The binder covers a patch of short helices and loops on a 4Fe-4S ferredoxin-type domain-containing protein from Pseudomonadota, a surface that mixes nonpolar side chains with charged ones. The structures and outcomes described here all come from comparing computed complexes, and none is measured.

The target sequence is: MQLGFYFDASACTGCKTCVIACKDRHDHPVGVNFRRVMHHEGGRWEPHPARPGVWTPQVYAYSISVSCNHCAAPVCMEVCPAGAIRKNEHGLVLVDQELCLGCRLCKSCPYDAPQFNEKRGVMTLCDGCAGDAQPACVAACPQRALAFGDIGALKTKHGAVSGIEPLPDPRLTLPSLVITPHRHSPLSRDPS

The starting binder, a minibinder of 64 residues, is: QPEAEVKLQRRFYRALARYVEQQRAEGRPPLPVPLQPRFSDDDKYAYLPFYDDGRQVGQAILEL

Predicted complex (target, then binder):
């Protein structure tokens, strides 16, 4: 079994409610954010075809809620010198904080998902809100743009896209992530 | 080519994992972060420079 996230970029408004809910659920200190909202802008200004010196915006913007993607090929686990990062029986990538050396090499993650806790001197990762009926980020999203569950079931329901610009190419780590793209989003790459 | 870049980055991550395990087995300190890899023209090597006060004081050389 591999648990993972669904994110609907066509529905997300960038409100960051998911970020706040996650921080509250985990009692995160300042500077630790398992889930973050990115803003992406693209496109270009183009000359108006009929009005010299006038430019029209052919620009777009959308938001992306990103956390640890509990990848099938996790860089963070591969580079950890202490063996402190492992996948559990549900496929979640977790940090054993008693083994963690605090070296931060797992920041090699192309999603920058590991969050260093300065007070404790250890790296931390999303745990899927273990013990809860659903993750706090999922429950809190007012647009219902997040879901969490078996990645196979999520792909059956929502398709197989797992990356849009500016996210990393999903072939790097094979993220347990399904995305409904924003209508303007270029795909990072077709996954898997 | 984006595919070639992905393959190179995955080779780098595997080489990094091998290097880190070797350094830990030899009792050496962890690499300083953030890592700033530079790749050879033939993509056979990655160079990870180390800095002290903005001055390069060494580098690790990883075979990809």
């Amino acid at each position: 079994m591999q648990l993972g996230f669904y994110f609907d970029a066509s529905a997300c408004t960038g409100c960051k409610t998911c970020v706040i809910a996650c921080k509250d659920r985990h009692d995160h200190p300042v500077g630790v954010n398992f889930r973050r909202v990115m803003h992406h802008e693209g496109g270009r200004w183009e000359p108006h075809p009929a009005r010299p010196g006038v430019w029209t915006p052919q620009v777009y913007a959308y938001s992306i809620s990103v956390s640890c993607n509990h990848c099938a090929a996790p860089v963070c686990m591969e580079v950890c010198p202490a063996g402190a990062i492992r996948k559990n029986e549900h496929g979640l990538v977790l940090v054993d904080q008693e083994l963690c050396l605090g070296c931060r090499l797992c920041k090699s993650c192309p999603y920058d998902a590991p969050q260093f806790n300065e007070k404790r001197g250890v790296m931390t990762l999303c745990d899927g809100c273990a013990g809860d009926a659903q993750p706090a980020c999922v429950a809190a999203c007012p647009q219902r743009a997040l879901a969490f569950g078996d990645i196979g079931a999520l792909k059956t329901k929502h398709g197989a896209v797992s990356g849009i610009e500016p996210l990393p190419d999903p072939r790097l780590t094979l993220p347990s992530l399904v995305i409904t793209p924003h209508r303007h989003s270029p795909l990072s790459r077709d996954p898997s | 080519q984006p595919e070639a870049e992905v393959k190179l980055q995955r080779r780098f991550y595997r080489a990094l994992a091998r290097y880190v395990e070797q350094q830990r087995a030899e009792g050496r300190p962890p690499l300083p972060v953030p890592l700033q890899p530079r790749f050879s023209d033939d993509d056979k090597y990655a160079y990870l420079p180390f800095y002290d006060d903005g001055r390069q004081v060494g580098q690790a050389i990883l075979e990809l």

Each variant is made from, and compared with, the best design so far, called the parent.

In the presence of V20A, predicted binding to the target is greatly enhanced. The starting design has no reliable placement on the target, whereas the variant settles with A20, in the binder's first helix, against target P81. Alanine is smaller than valine and more favorable in a helix, so it may allow a closer approach to the proline ring. This variant becomes the parent.

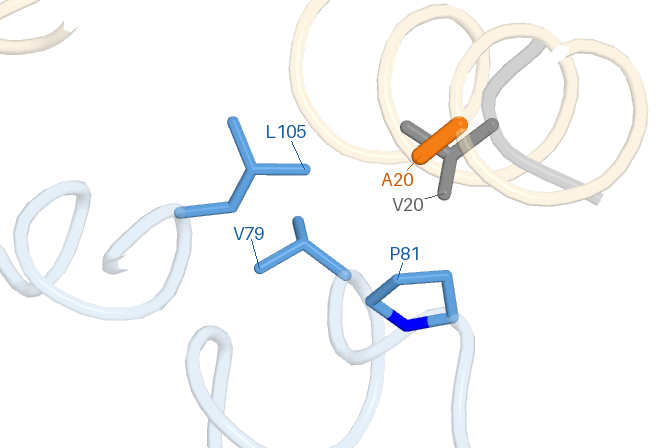
V20A near target V79, P81 and L105, with the old side chain gray, the new one orange and target residues blue. These views use one predicted model apiece and draw its polar contacts as dashes; a bond that most other predictions lack is treated as absent in the text.

In the variant carrying V33M, G58A and Q59E, predicted recognition of the target is much poorer. In the parent, loop residue V33 rests on target R104 and L105, while G58 and Q59, in the second strand, make no lasting contact. The variant cannot be placed with confidence, and the three effects cannot be separated.

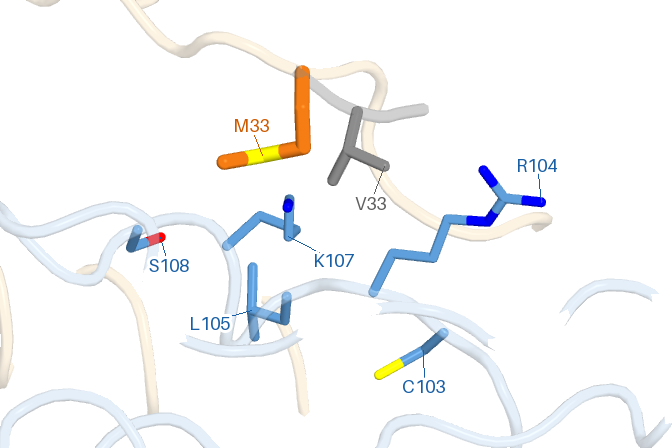
V33M beside target R104, L105 and K107.

The complex formed with L16Y, E26D and L31P is predicted to be far looser than the parent's. Binder L16, in the helix, lies against target V79, and loop residue L31 against target L105; helical E26 has no stable partner. No dependable complex remains. A bulky tyrosine or a backbone-restricting proline could each disturb this nonpolar packing.

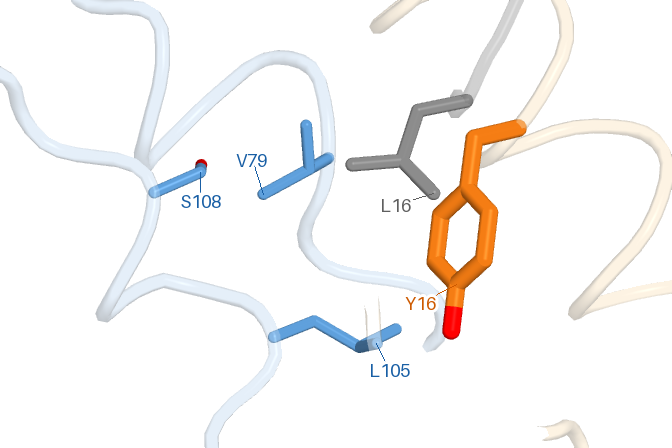
L16Y beside target V79, L105 and S108.

R24L seems neutral for predicted binding. In the helix, R24 touches target P81, A82 and L101, and leucine keeps P81 and L101, which suggests that nonpolar carbon matters more here than charge. The binder's loop also changes partners: L35 gains target K107 and S108, while L31 loses L105 and V33 loses R104 and L105. The parent is retained.

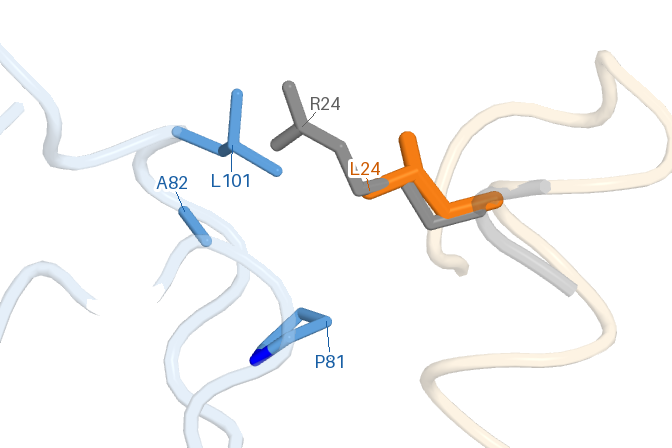
R24L beside target P81, A82 and L101.

With L8I, A17R and V33R, predicted binding deteriorates sharply. Helical L8 makes no regular contact, but A17 sits against target E78 and V33 against target R104 and L105. The variant loses its defined placement. Although arginine might be expected to pair with E78, it may be too large for position 17, and at position 33 it brings positive charge toward R104.

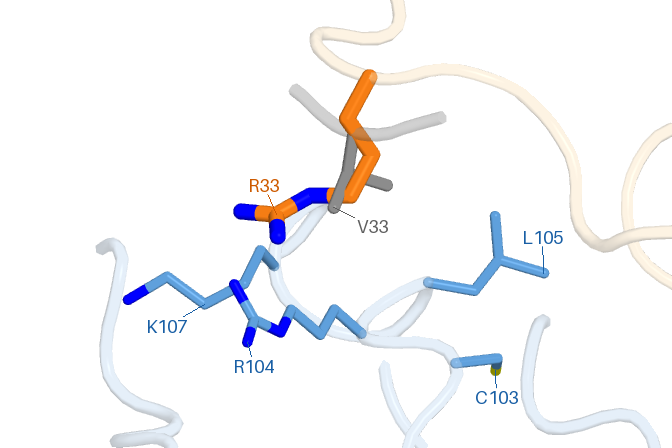
V33R beside target R104, L105 and K107.

In the presence of A17P, modelled binding appears diminished. Position 17 trades target E78 for V79, and binder Y13 also gains V79, but binder P30 loses target C103 and V33 loses L105. Proline cannot donate a backbone hydrogen bond, so it probably distorts the helix and shifts the packing around it.

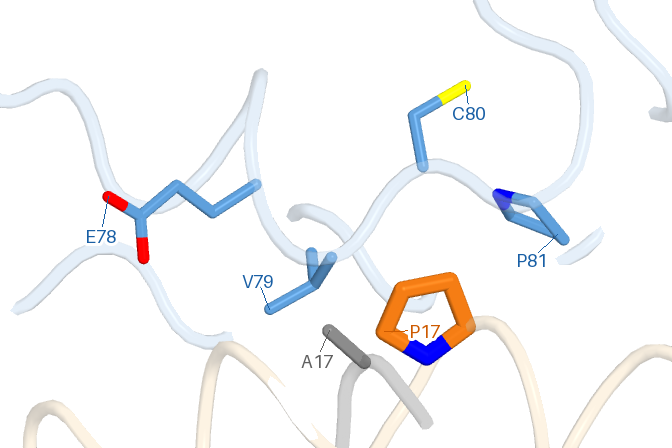
A17P beside target E78, V79 and P81.

In the R14I, A20Q and R24K variant, predicted recognition is far poorer. All three positions lie in the helix, where R14 only grazes target E78, A20 meets P81, and R24 meets P81, A82 and L101. No convincing complex forms. Glutamine is the natural suspect, given the advantage of alanine over valine at position 20, but it is not tested alone.

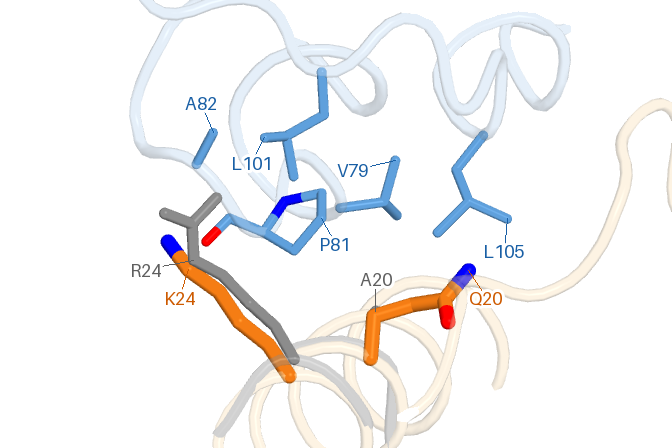
R24K and A20Q, laid onto the parent's pose, near target P81, A82 and L101.

The binder bearing E5D, Y13H and L31E is likely to form a much looser complex. Helical E5 has no consistent partner, whereas Y13 covers target V75 and L31 touches target L105. The prediction no longer settles on a placement. Histidine and glutamate are both less hydrophobic than the residues they replace, which may suit these nonpolar partners poorly.

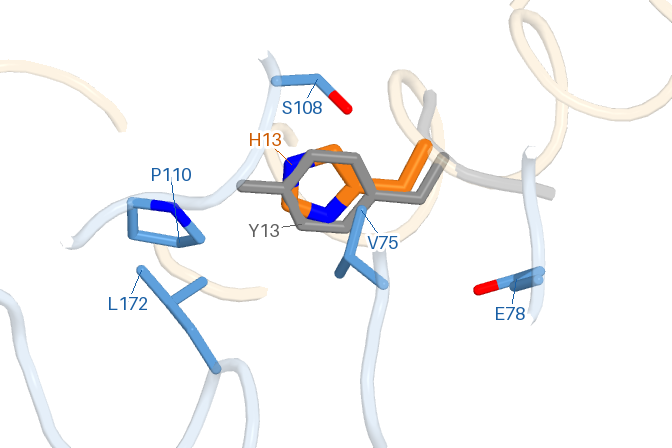
Y13H near target V75, S108 and L172.

K44R appears to leave predicted binding unchanged. Neither lysine nor arginine at this loop position holds a contact with the target, and the charge is conserved. Elsewhere, binder R24 gains a hydrogen bond to the backbone of target P81, with no evident benefit. The replacement is not kept.

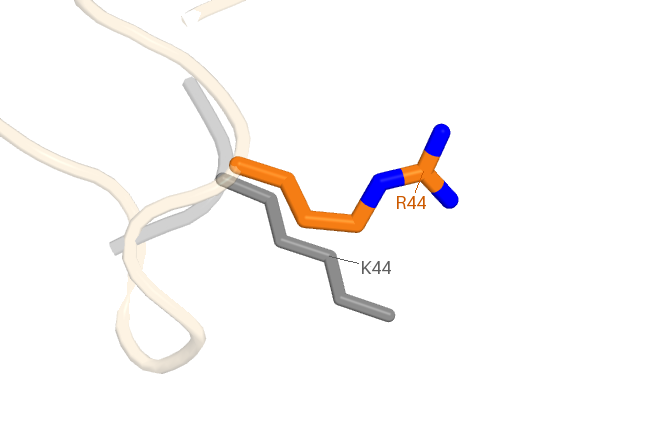
K44R, with no target residue close enough to be drawn.

With Y19F, R24L and V33M, predicted binding improves. Helix position 19 makes no steady contact as either residue, and L24 keeps target P81 and L101 while giving up A82. M33 retains target R104 and L105 and extends to K107, although binder L31 loses L105. The long, uncharged methionine may suit the hydrocarbon stems of these basic residues. R24L was neutral alone and V33M appeared in a much weaker variant, so no single replacement can be credited. All three enter the new parent.

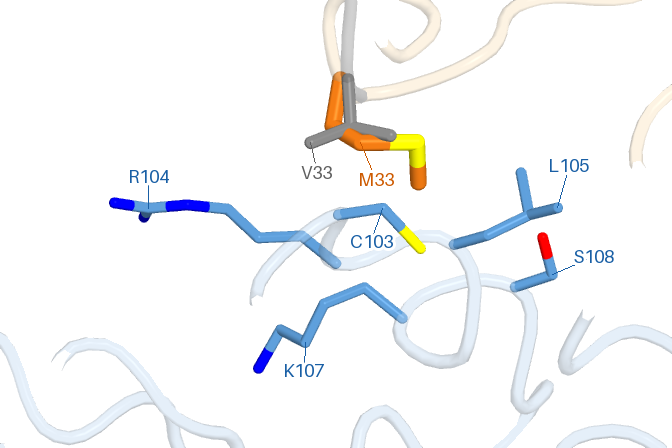
V33M beside target R104, L105, K107 and S108.

In the presence of D52A, predicted binding is greatly diminished. Position 52, in the first strand, has no lasting contact with the target before or after, so the contacts do not explain the loss. The aspartate may support the binder's own fold or contribute useful negative charge.

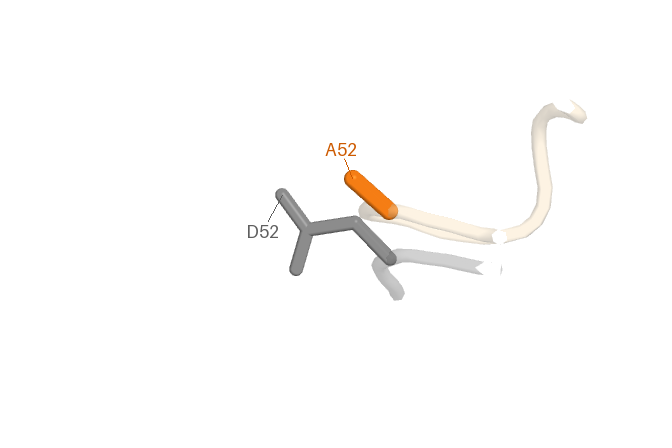
D52A, with no target residue close enough to be drawn.

In the L35G, D52A and Q59E variant, modelled recognition is much poorer. Glycine removes the light contact of loop residue L35 with target L105 and S108, and strand positions 52 and 59 remain without partners. Binder R10, L16 and M33 also lose target L172, V79 and R104, respectively. Because D52A is so costly alone, the result says little about the other two replacements.

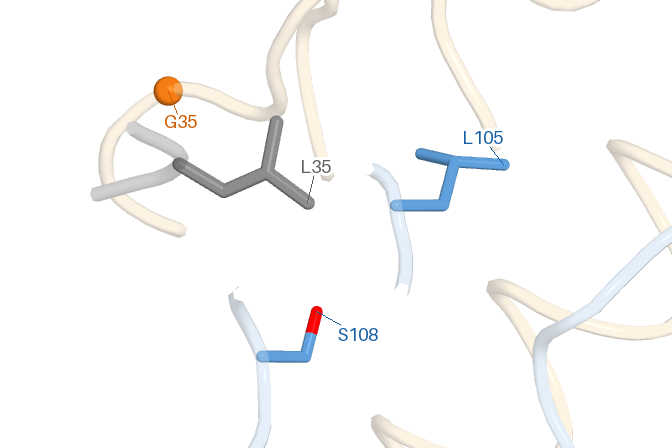
L35G beside target L105 and S108.

The complex formed with K7A, R38E and G58A is likely no different from the parent's. These positions, in the helix, a loop and the second strand, form no persistent contacts in either design, which may explain why even a charge reversal is tolerated. The parent stays.

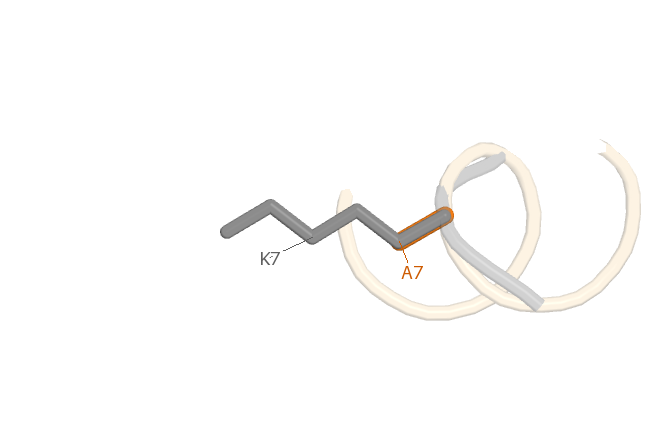
K7A, with no target residue close enough to be drawn.

P2L, L24R and M33R together seem to hurt predicted binding severely. P2, at the start of the helix, just brushes target R171; L24 rests on P81 and L101, and M33 on R104, L105 and K107. The variant has no reliable placement. An earlier parent accommodated R24, so suspicion falls more on P2L or on R33, which may be repelled by target R104 and K107.

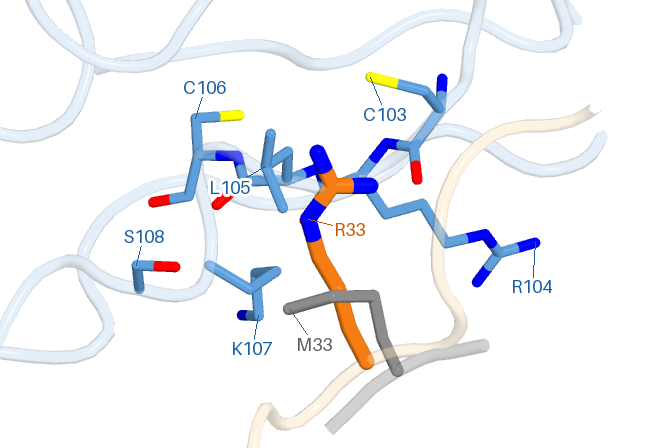
M33R, laid onto the parent's pose, near target R104, L105 and K107.

With K7A, L35G and G58A, predicted binding improves. Positions 7 and 58 still have no partners, and G35 gives up the leucine's marginal contact with target L105 and S108. Binder Y13 now packs against target S108 and L172 and forms a hydrogen bond to the S108 backbone, while binder P30 loses target C103 and M33 loses L105. Since K7A and G58A were neutral alongside R38E, L35G is a plausible contributor, perhaps by making room for the tyrosine, but it is not isolated. This variant becomes the parent.

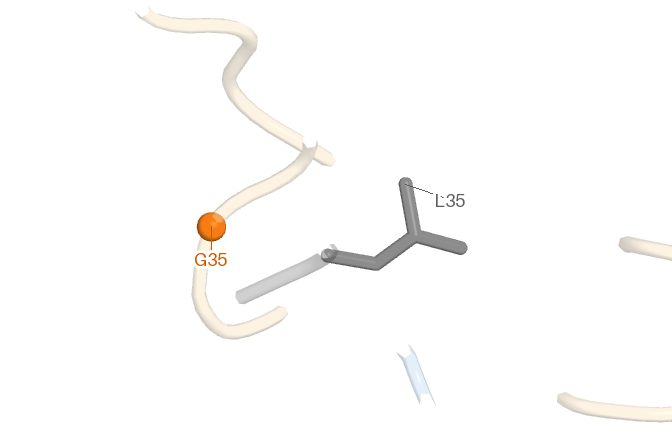
L35G, with the old binder laid onto the new pose and no target residue close enough to be drawn.

In the presence of A20L, L24M and L31M, predicted binding is strongly diminished. In the parent, A20 meets target P81, L24 meets P81 and L101, and the backbone of L31 forms a hydrogen bond with target R104. The variant cannot be positioned confidently. All three replacements are nonpolar, which points to shape, possibly crowding at position 20.

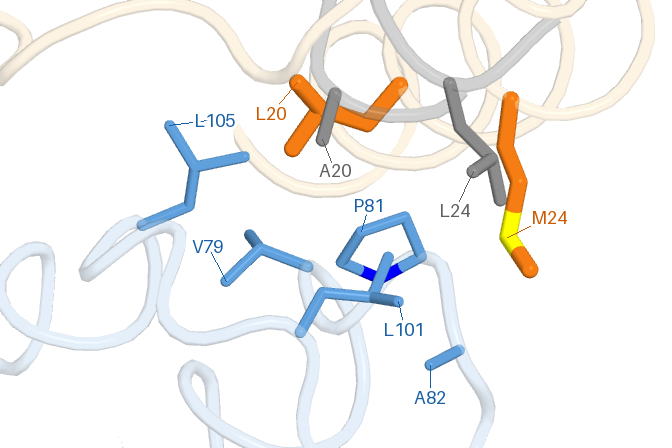
L24M and A20L near target P81, A82 and L101.

The best design overall carries K7A, Y19F, V20A, R24L, V33M, L35G and G58A. It has a confidently predicted interface and is expected to bind far better than the starting design.

Its sequence is: QPEAEVALQRRFYRALARFAEQQLAEGRPPLPMPGQPRFSDDDKYAYLPFYDDGRQVAQAILEL

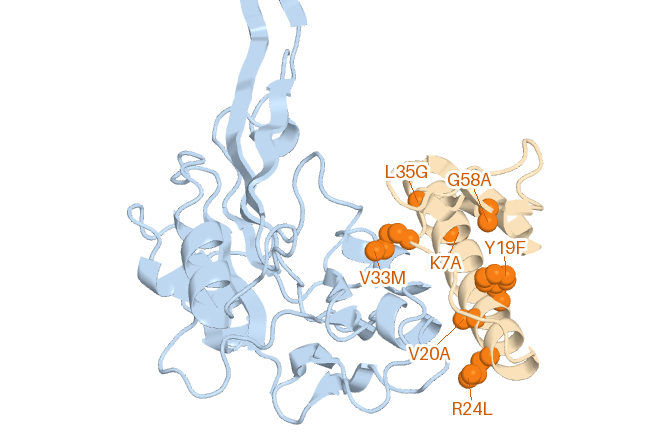
The final complex, with the target pale blue, the binder pale orange and side chains that differ from the start as orange spheres.

The predictions favor a binder that lays one largely nonpolar helix face across this target. Position 20 does best as alanine against target P81, and every design with a larger residue there lacks a reliable placement. Alanine also suits position 17 beside target E78. Binder L16 covers target V79 and L105, F19 and the strand residue F50 join it on L105, and position 24 needs a side chain able to pack on P81 and L101, as both leucine and arginine do. At position 13, tyrosine offers a ring for target V75 and L172 together with hydrogen bonding to the S108 backbone.

Toward the start of the helix, binder E3 forms a salt bridge with target R171, R10 bonds to the R171 backbone, and V6, Q9 and R10 gather around L172. In the binder's loop, P30 meets target G102, the L31 backbone bonds to R104, and the uncharged M33 and P34 lie along R104 and K107, with glycine accepted at position 35.

The clearest things to avoid are valine at position 20, proline at position 17 and alanine in place of D52, even though that aspartate has no steady contact with the target. Arginine at position 33, bulkier residues at positions 16, 17 and 20, and replacements of Y13 or L31 also look unfavorable in the predictions, although that evidence comes only from variants with several changes.